Q: What is the target, and where is its site?

A: It is a bacterial DNA-binding protein of the MmcQ/YjbR family. The site spans strands, loops and helices, with aromatic side chains among charged ones. Structures and binding changes alike are computed, not measured.

Q: The target sequence is: MSFSGATEEVQWEDHLLFKVGGKIFVISALDNTAENMMSMKCDPEIFDELVESEGIVPAPYLAKAKWIAVKKNCRLKPAELKALIKTSYNLVFQKLPKRVKTEIQFPS

The starting antibody Fv, numbered sequentially along each chain, is: VH: EVQLVESGGGLVQPGGSLRLSCVASGFTSPLYSENWVRQAPGKGLEWLSYIDDGFDLIYYADSVKGRFTISRDNAKNSMYLQMNSLRAEDTAVYYCVREDMVKDSSGGFYQRPSWGQGTLVTVSS VL: DIVMTQSPLSLPVTPGEPASISCRSSQSLRVYSNSALDWYLQKPGQSPQLLIYLASKRASGVPDRFSGSGSGTDFTLKISRVEAEDVGVYYCMQNRELLTFGQGTRLEIK

The predicted pose of the binder on its target:
């Protein structure tokens, strides 16, 4: 991970959670049998348009929180996927308490 | 198991205000959302408001939009409902409801609900 | 908004006999291979208690006389033999989107 303060942990035995400041910004399937490859927060203003793309759907149970799921058959180029992940990181980071943001940006 | 305790209910005159609190303990999922749901005497359940764990999405039912405000204090692990311009029809038991994303034993994902005990709000002259 | 419609709204039952409650949603509740439909029982003076999740799975501690079935938009809760402690109001709820509830079915011993 190239994002400041990002950590990862295994959850539910078969998913990898990427966190910043204790909050999840990406959920990734470890098992290649999973239909959804990754899920992440999405900019609410582009959510409706983005989920119309092939291979991008509202994340199951998380659509009301404006999470998207990226399927194996998506047509995103690697740079586009990286941009979505960066947007998710930024959305989560900006909502962290100021003290936590400061510690991530200026570690002692 | 998540445990939820509501407080802040009471008797208030029409036009008045109350602030409800919901304190959570025993977290089990890193993915969760929180809701307020009310039940008027002898009536069914009515969803009122939603907040996600990131504070970036808040929703309200039309019946309370503009009068009620949901908020959260992560340091106190607490959710709040500020109720202004209260009306007689707001008389109800108010529940906080939390949903945690979990897997059951068969490998399926579901939103596991937790309900508080409720706090009574009475709006009367 | 997903509208949840229950029937019947009032259900008088003789002890020991079966009961059935229907719930219909205005939109599909399908999520993965399951349906995001829960059944609750609210006993007099208590908060709602989860009976069934994912349309058909019993919550911990719920007797096996309770069963749920259905998928998509049409769901049924069945009680094979009604007991006195089953009295209360039954609600279906969907959580695929923002929460919405059926009107409730009041089960009473006649």
């Amino acid at each position: 991970m190239s994002f400041s303060g990002a950590t990862e942990e295994v959850q539910w035995e078969d998913h990898l959670l990427f966190k910043v400041g204790g909050k999840i910004f990406v959920i990734s399937a470890l098992d290649n049998t999973a239909e959804n490859m990754m899920s992440m927060k999405c900019d609410p203003e582009i959510f409706d348009e983005l989920v119309e793309s092939e291979g991008i759907v509202p994340a199951p149970y998380l659509a009301k929180a404006k999470w998207i799921a990226v399927k194996k058959n998506c047509r995103l180029k690697p740079a586009e996927l990286k941009a979505l992940i960066k947007t998710s990181y930024n959305l989560v980071f900006q909502k962290l308490p100021k003290r936590v943001k400061t510690e991530i940006q200026f570690p002692s | 198991e998540v445990q939820l305790v509501e407080s802040g209910g009471g008797l208030v005159q029409p036009g008045g205000s109350l602030r409800l609190s919901c304190v959570a303990s025993g977290f089990t999922s890193p993915l969760y959302s929180e809701n307020w749901v009310r039940q008027a005497p002898g009536k069914g359940l009515e969803w009122l408001s939603y907040i996600d764990d990131g504070f970036d999405l808040i929703y309200y039912a039309d019946s309370v939009k503009g009068r009620f405000t949901i908020s959260r204090d992560n340091a106190k692990n607490s959710m709040y409902l500020q109720m202004n311009s209260l009306r007689a029809e707001d008389t109800a038991v108010y529940y906080c409801v939390r949903e945690d994303m979990v897997k059951d034993s068969s490998g399926g994902f579901y939103q596991r609900p937790s309900w508080g005990q409720g706090t009574l709000v009475t709006v009367s002259s | 908004d997903i509208v949840m419609t229950q029937s019947p709204l009032s259900l008088p039952v003789t002890p020991g006999e079966p009961a059935s409650i229907s719930c219909r949603s205005s939109q599909s509740l399908r999520v993965y291979s399951n349906s995001a439909l829960d059944w609750y029982l609210q006993k007099p003076g208590q908060s709602p208690q989860l009976l069934i999740y994912l349309a058909s799975k019993r919550a911990s501690g719920v007797p096996d006389r309770f069963s749920g079935s259905g998928s998509g938009t049409d769901f049924t809760l069945k009680i094979s033999r009604v007991e006195a402690e089953d009295v209360g109001v039954y609600y279906c709820m969907q959580n695929r989107e923002l929460l919405t509830f059926g009107q409730g079915t009041r089960l009473e011993i006649k």

The first candidate swaps heavy F to P at position 109, light V to L at 31 and light L to F at 98. F109 touches target W12, H15 and Y61, V31 touches P60 and Y61, and L98 touches K64. Would it lose grip?

A: Yes, its predicted grip loosens greatly, and no reliable pose emerges. Proline's lack of an aromatic ring and backbone NH may contribute.

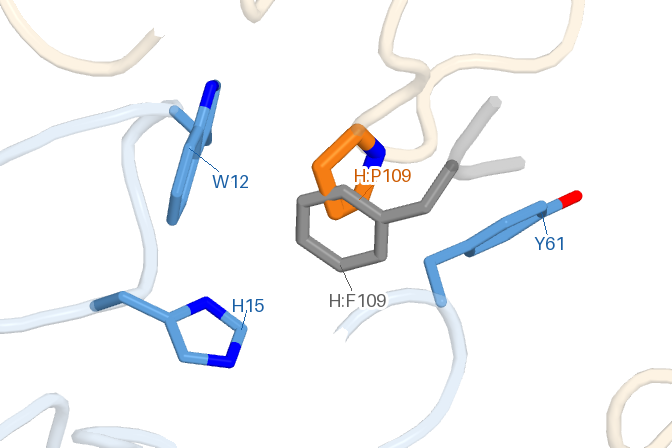
Heavy F to P at 109, overlaid on the earlier pose near W12, H15 and Y61 (old side chain gray, new orange, target blue). These views use one predicted model apiece and draw its polar contacts as dashes; only those that persist from model to model count as bonds in the text.

Q: What do heavy F to L at 55, Y to P at 59 and Y to H at 110 do? F55 lacks steady contact, Y59 lies against target K64 and hydrogen-bonds its backbone, and Y110 grazes Y61.

A: They sharply weaken predicted binding. The pose is uncertain; proline may distort CDR-H2.

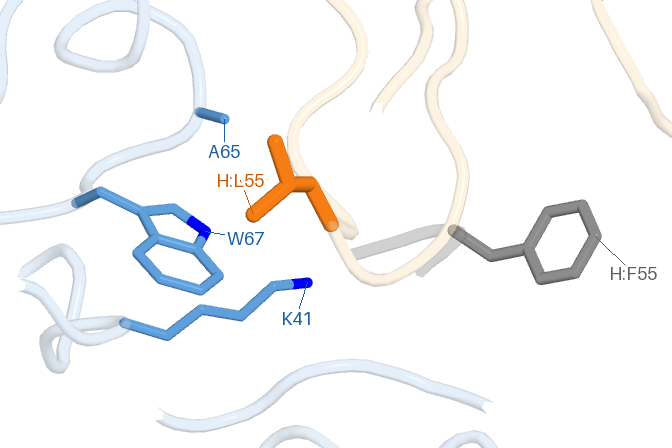
Heavy F to L at 55, overlaid on the earlier pose near K41, A65 and W67.

Q: Should I prioritize light Y to L at 32 and N to F at 95? Y32 rests on target P60; N95 brushes Y61.

A: No particular reason; predicted binding is about unchanged. L32 meets E35 and P60, and F95 meets Y61, apparently without net benefit.

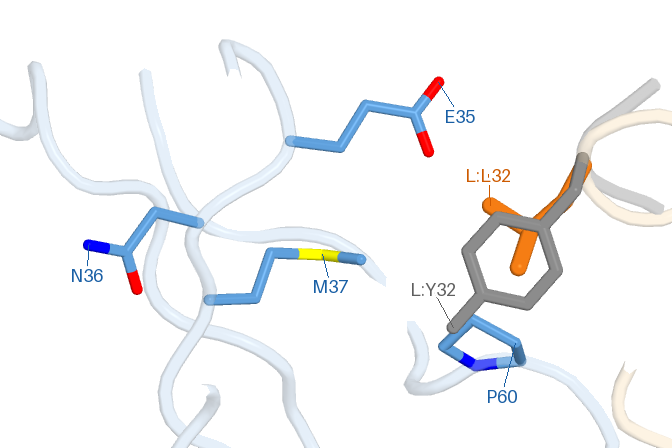
Light Y to L at 32, near E35 and P60.

Q: Would heavy Y to D at 59, heavy F to M at 109 and light E to Q at 97 loosen the grip? Y59 holds target K64, E97 grazes it, and F109 touches W12, H15 and Y61.

A: Yes, the modelled grip loosens. D59 and Q97 only skim K64, and M109 loses H15, suggesting the aromatic rings supply useful packing.

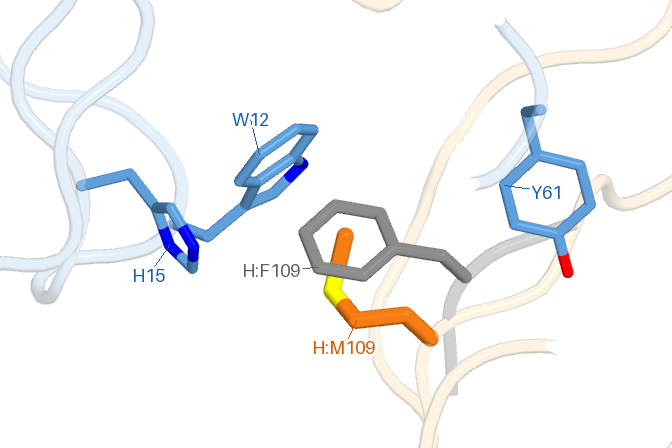
Heavy F to M at 109, near W12, H15 and Y61.

Q: What about heavy G to S at 54, heavy D to Q at 56 and light R to I at 96? G54 lacks steady contact, D56 brushes target K95, and R96 brushes Y61 and K64.

A: They strengthen predicted binding, giving a new parent sequence. S54 hydrogen-bonds target K41, Q56 meets L91, and light N95 and E97 gain backbone hydrogen bonds to K64. I96 remains peripheral, though removing positive charge near K64 may help.

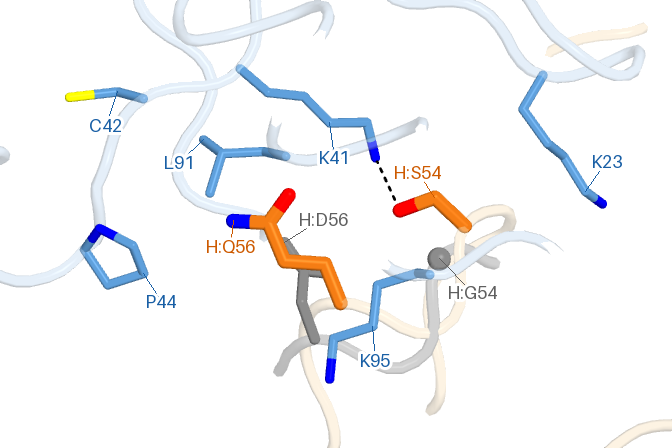
Heavy D to Q at 56 and G to S at 54, near K41, L91 and K95.

Q: Should I prioritize heavy S to L at 29, P to V at 30 and K to L at 103? S29 grazes target W12, P30 touches Q11 and L17, and K103 touches W12 and salt-bridges D14.

A: No, predicted binding falls steeply. L29 grazes Q11, and V30 meets K19 and I24. L103 keeps W12 but cannot pair with D14, a plausible cost.

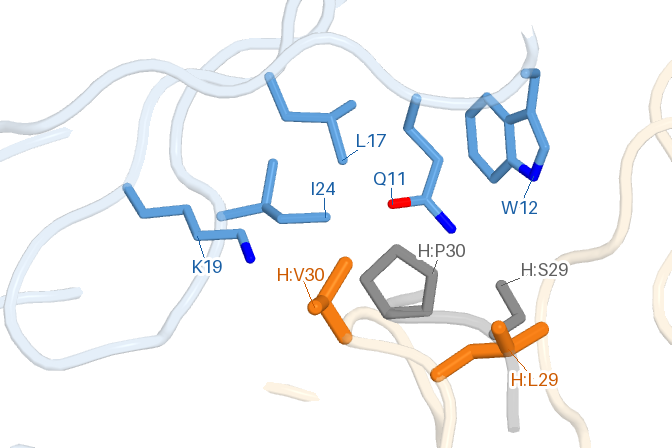
Heavy P to V at 30 and S to L at 29, near Q11, K19 and I24.

Q: Would light Y to D at 32 and E to D at 97 cost grip? Y32 rests on target P60; E97 has a backbone hydrogen bond to K64.

A: No, the predicted grip tightens, and this becomes the parent sequence. D97 keeps that bond, while D32 has no steady partner. The contacts don't explain the gain.

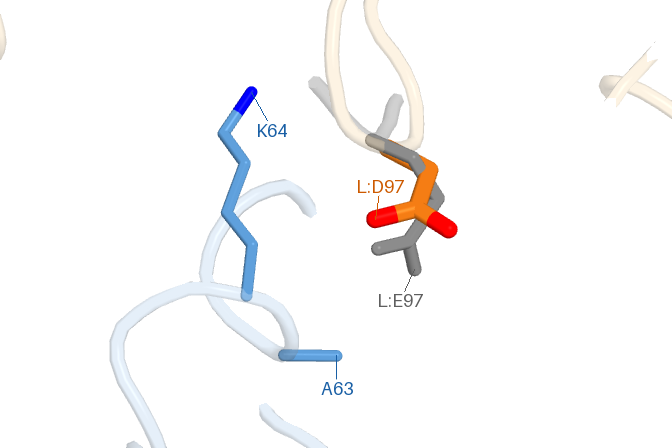
Light E to D at 97, near A63 and K64.

Q: What do heavy P to S at 30, heavy G to T at 108 and light N to P at 95 do? P30 touches target Q11 and L17, G108 nothing steadily, and N95 grazes Y61 and K64.

A: Nothing notable; computed binding holds steady. S30 hydrogen-bonds K19 and P95's backbone bonds K64, perhaps offsetting heavy F109's lost bond to Y61. T108 finds no steady partner.

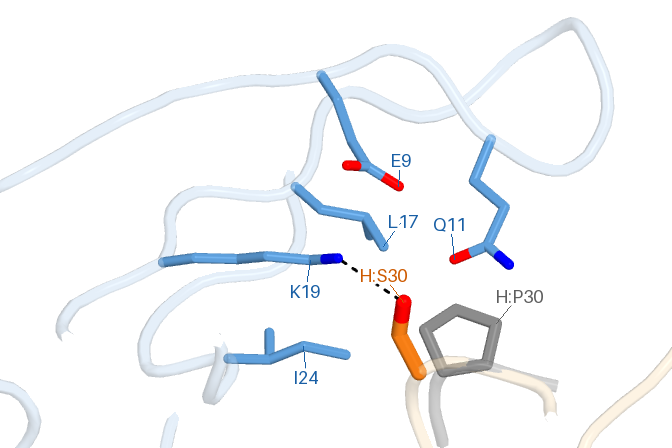
Heavy P to S at 30, near K19 and I24.

Q: Should I prioritize heavy Q to L at 111, light I to Y at 96 and light D to E at 97? Q111 packs against target Y61, I96 brushes it, and D97's backbone bonds K64.

A: No, predicted binding falls. L111 and E97 keep those contacts, while Y96 drifts clear. Heavy F109 loses its Y61 bond, but the previous candidate tolerates that, so the cause is unclear.

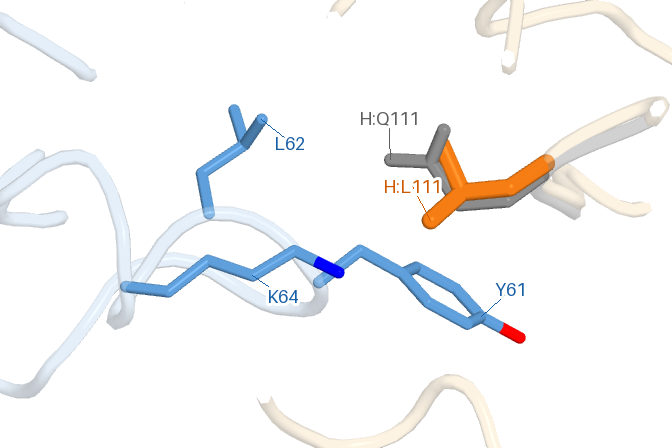
Heavy Q to L at 111, near Y61 and K64.

Q: Would heavy P to S at 30, heavy D to N at 52 and light N to P at 95 loosen the grip? P30 touches target Q11 and L17, D52 salt-bridges K41, and N95 grazes Y61 and K64.

A: No, the predicted grip stays about the same. S30 hydrogen-bonds E9 and K19, possibly compensating as N52 releases K41. P95 only brushes Y61.

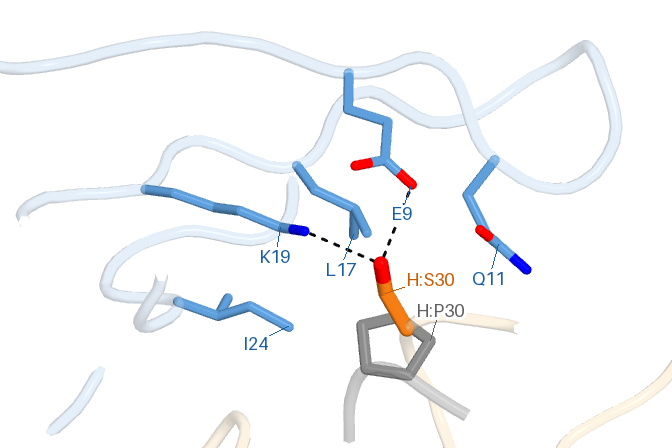
Heavy P to S at 30, near E9 and K19.

Q: What do heavy L to Y at 57, heavy F to W at 109 and light N to V at 95 do? L57 touches target A65 and K66, F109 touches W12, H15 and Y61, and N95 grazes Y61 and K64.

A: They greatly weaken modelled binding. The new residues keep similar contacts, though W109 lacks the Y61 bond. Larger rings may fit poorly, and heavy R72 approaches the likewise positive target K23.

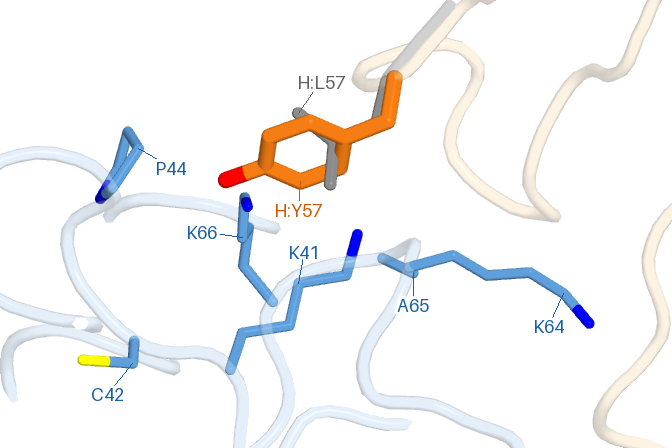
Heavy L to Y at 57, near A65 and K66.

Q: Should I prioritize heavy L to N at 31 and F to L at 109? Both old residues pack against target W12; F109 also touches H15 and Y61.

A: No, expected binding falls. The pose shifts, with N31 bonding I24's backbone and L109 meeting W12, I27 and L62. Thinning the hydrophobic cover around W12 may unseat the antibody.

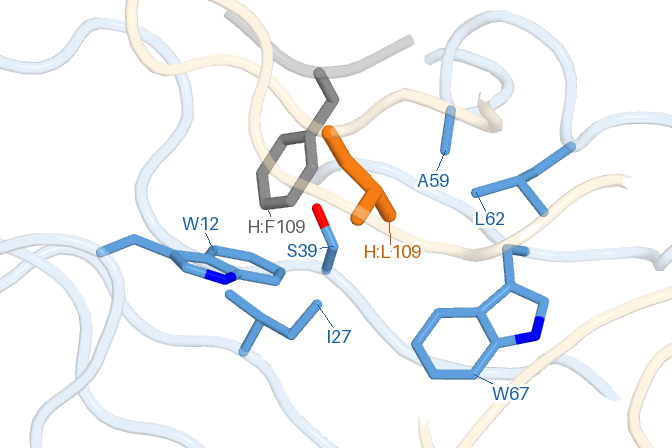
Heavy F to L at 109 near W12, I27 and L62, with the old binder overlaid on the new pose.

Q: Would heavy D to S at 53 with F to L at 109 lose grip? D53's backbone bonds target K23; F109 touches W12, H15 and Y61.

A: Yes, the predicted grip loosens greatly. S53 only skims K23, and L109 keeps W12 and H15 without the Y61 bond. Losing an acid beside a lysine may compound the ring's loss.

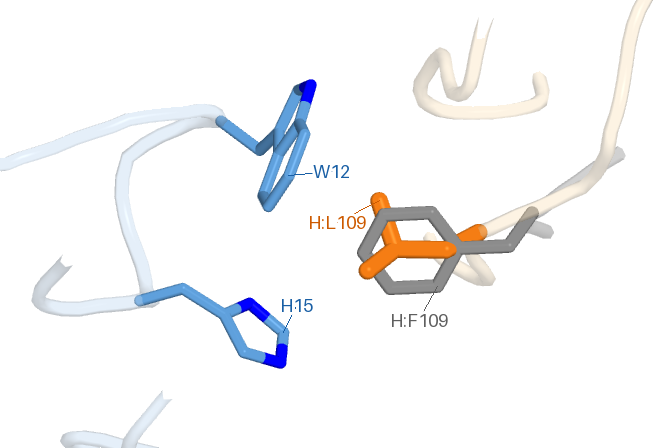
Heavy F to L at 109, near W12 and H15.

Q: What do just heavy P to S at 30 and light N to P at 95 do? P30 touches target Q11 and L17; N95 grazes Y61 and K64.

A: They weaken predicted binding. S30 bonds K19 and P95 bonds K64, but heavy L31 leaves W12, a possible cause. With heavy T108 or N52 added, this pair holds level.

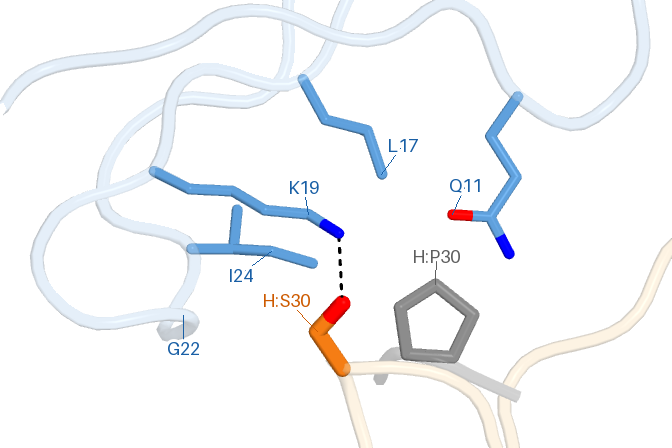
Heavy P to S at 30, near K19 and I24.

Q: Should I prioritize heavy P to D at 30, heavy Y to N at 59 and light I to M at 96? P30 touches target Q11 and L17, Y59 holds K64, and I96 brushes Y61.

A: No, computed binding falls. D30 bonds Q11 and salt-bridges K19 but may repel nearby E9. N59 merely grazes K64, another likely cost, and M96 still brushes Y61.

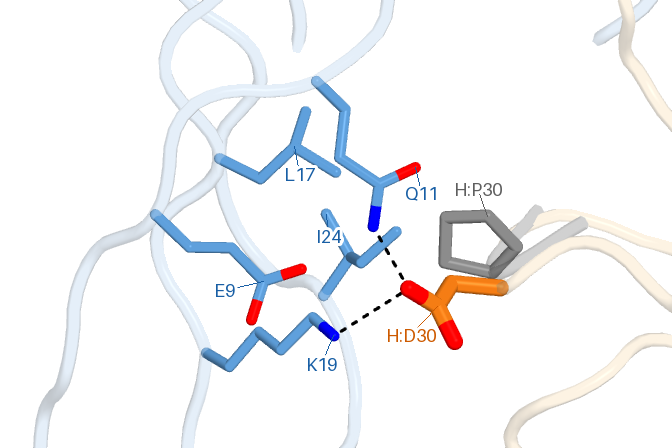
Heavy P to D at 30, near E9, Q11 and K19.

Q: Would just heavy P to S at 30 and D to N at 52 cost grip? P30 touches target Q11 and L17; D52 salt-bridges K41.

A: No, the modelled grip stays about the same. S30 hydrogen-bonds E9 and heavy L31 gains Q11, perhaps balancing N52's release of K41 and reduced contact with K64.

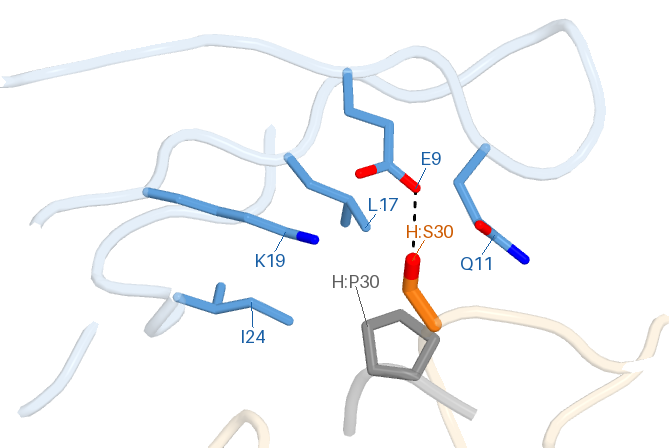
Heavy P to S at 30, near E9 and Q11.

Q: What do those swaps do with heavy G to T at 108, where glycine has no steady contact?

A: They strengthen predicted binding, and all three carry forward. S30 again bonds E9, while N52 and T108 lack steady partners. Only T108 separates this from the previous candidate, so it makes the difference. Contacts don't show why; threonine may stiffen CDR-H3.

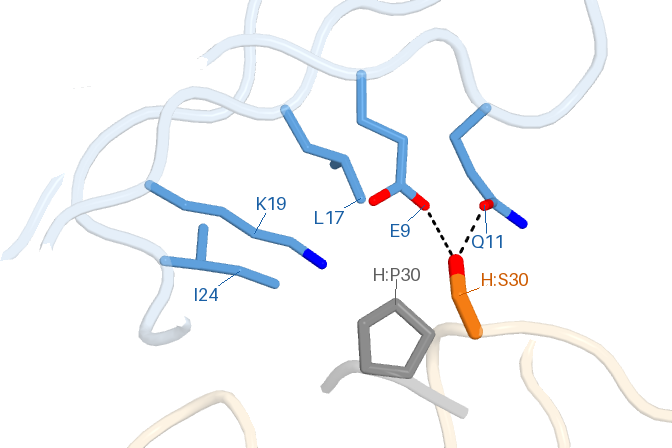
Heavy P to S at 30, near E9 and Q11.

Q: Which design is best overall?

A: That last one, predicted to bind far better than the start, with a confidently modelled interface. It carries heavy S30, N52, S54, Q56 and T108, and light D32, I96 and D97.

Its sequence is: VH: EVQLVESGGGLVQPGGSLRLSCVASGFTSSLYSENWVRQAPGKGLEWLSYINDSFQLIYYADSVKGRFTISRDNAKNSMYLQMNSLRAEDTAVYYCVREDMVKDSSGTFYQRPSWGQGTLVTVSS VL: DIVMTQSPLSLPVTPGEPASISCRSSQSLRVDSNSALDWYLQKPGQSPQLLIYLASKRASGVPDRFSGSGSGTDFTLKISRVEAEDVGVYYCMQNIDLLTFGQGTRLEIK

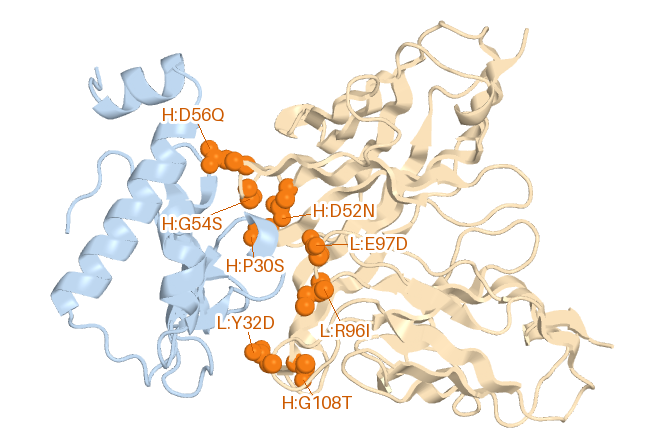
The final complex, target pale blue and binder pale orange, with changed side chains as orange spheres.

Q: What does this target want from a binder?

A: The predictions favor hydrophobic cover on its aromatics: heavy L31, M101 and F109 on W12, and heavy M101 and Q111 with light V31 on Y61. In the final model, heavy F55 nestles against I24, I27, L62 and W67, heavy L57 covers A65, and heavy Y59 with light D97 and L98 surrounds K64.

They also favor complementary charges, heavy K103 for D14 and D53 for K23, and neutral polar residues at heavy 30, 54 and 56, facing E9, the I24 backbone and K95. Threonine at heavy 108 appears to help indirectly.

They disfavor replacing heavy F109 or Y59, especially with proline, and removing the charge at heavy 53 or 103. Those swaps always come with others, so their individual costs remain inferences.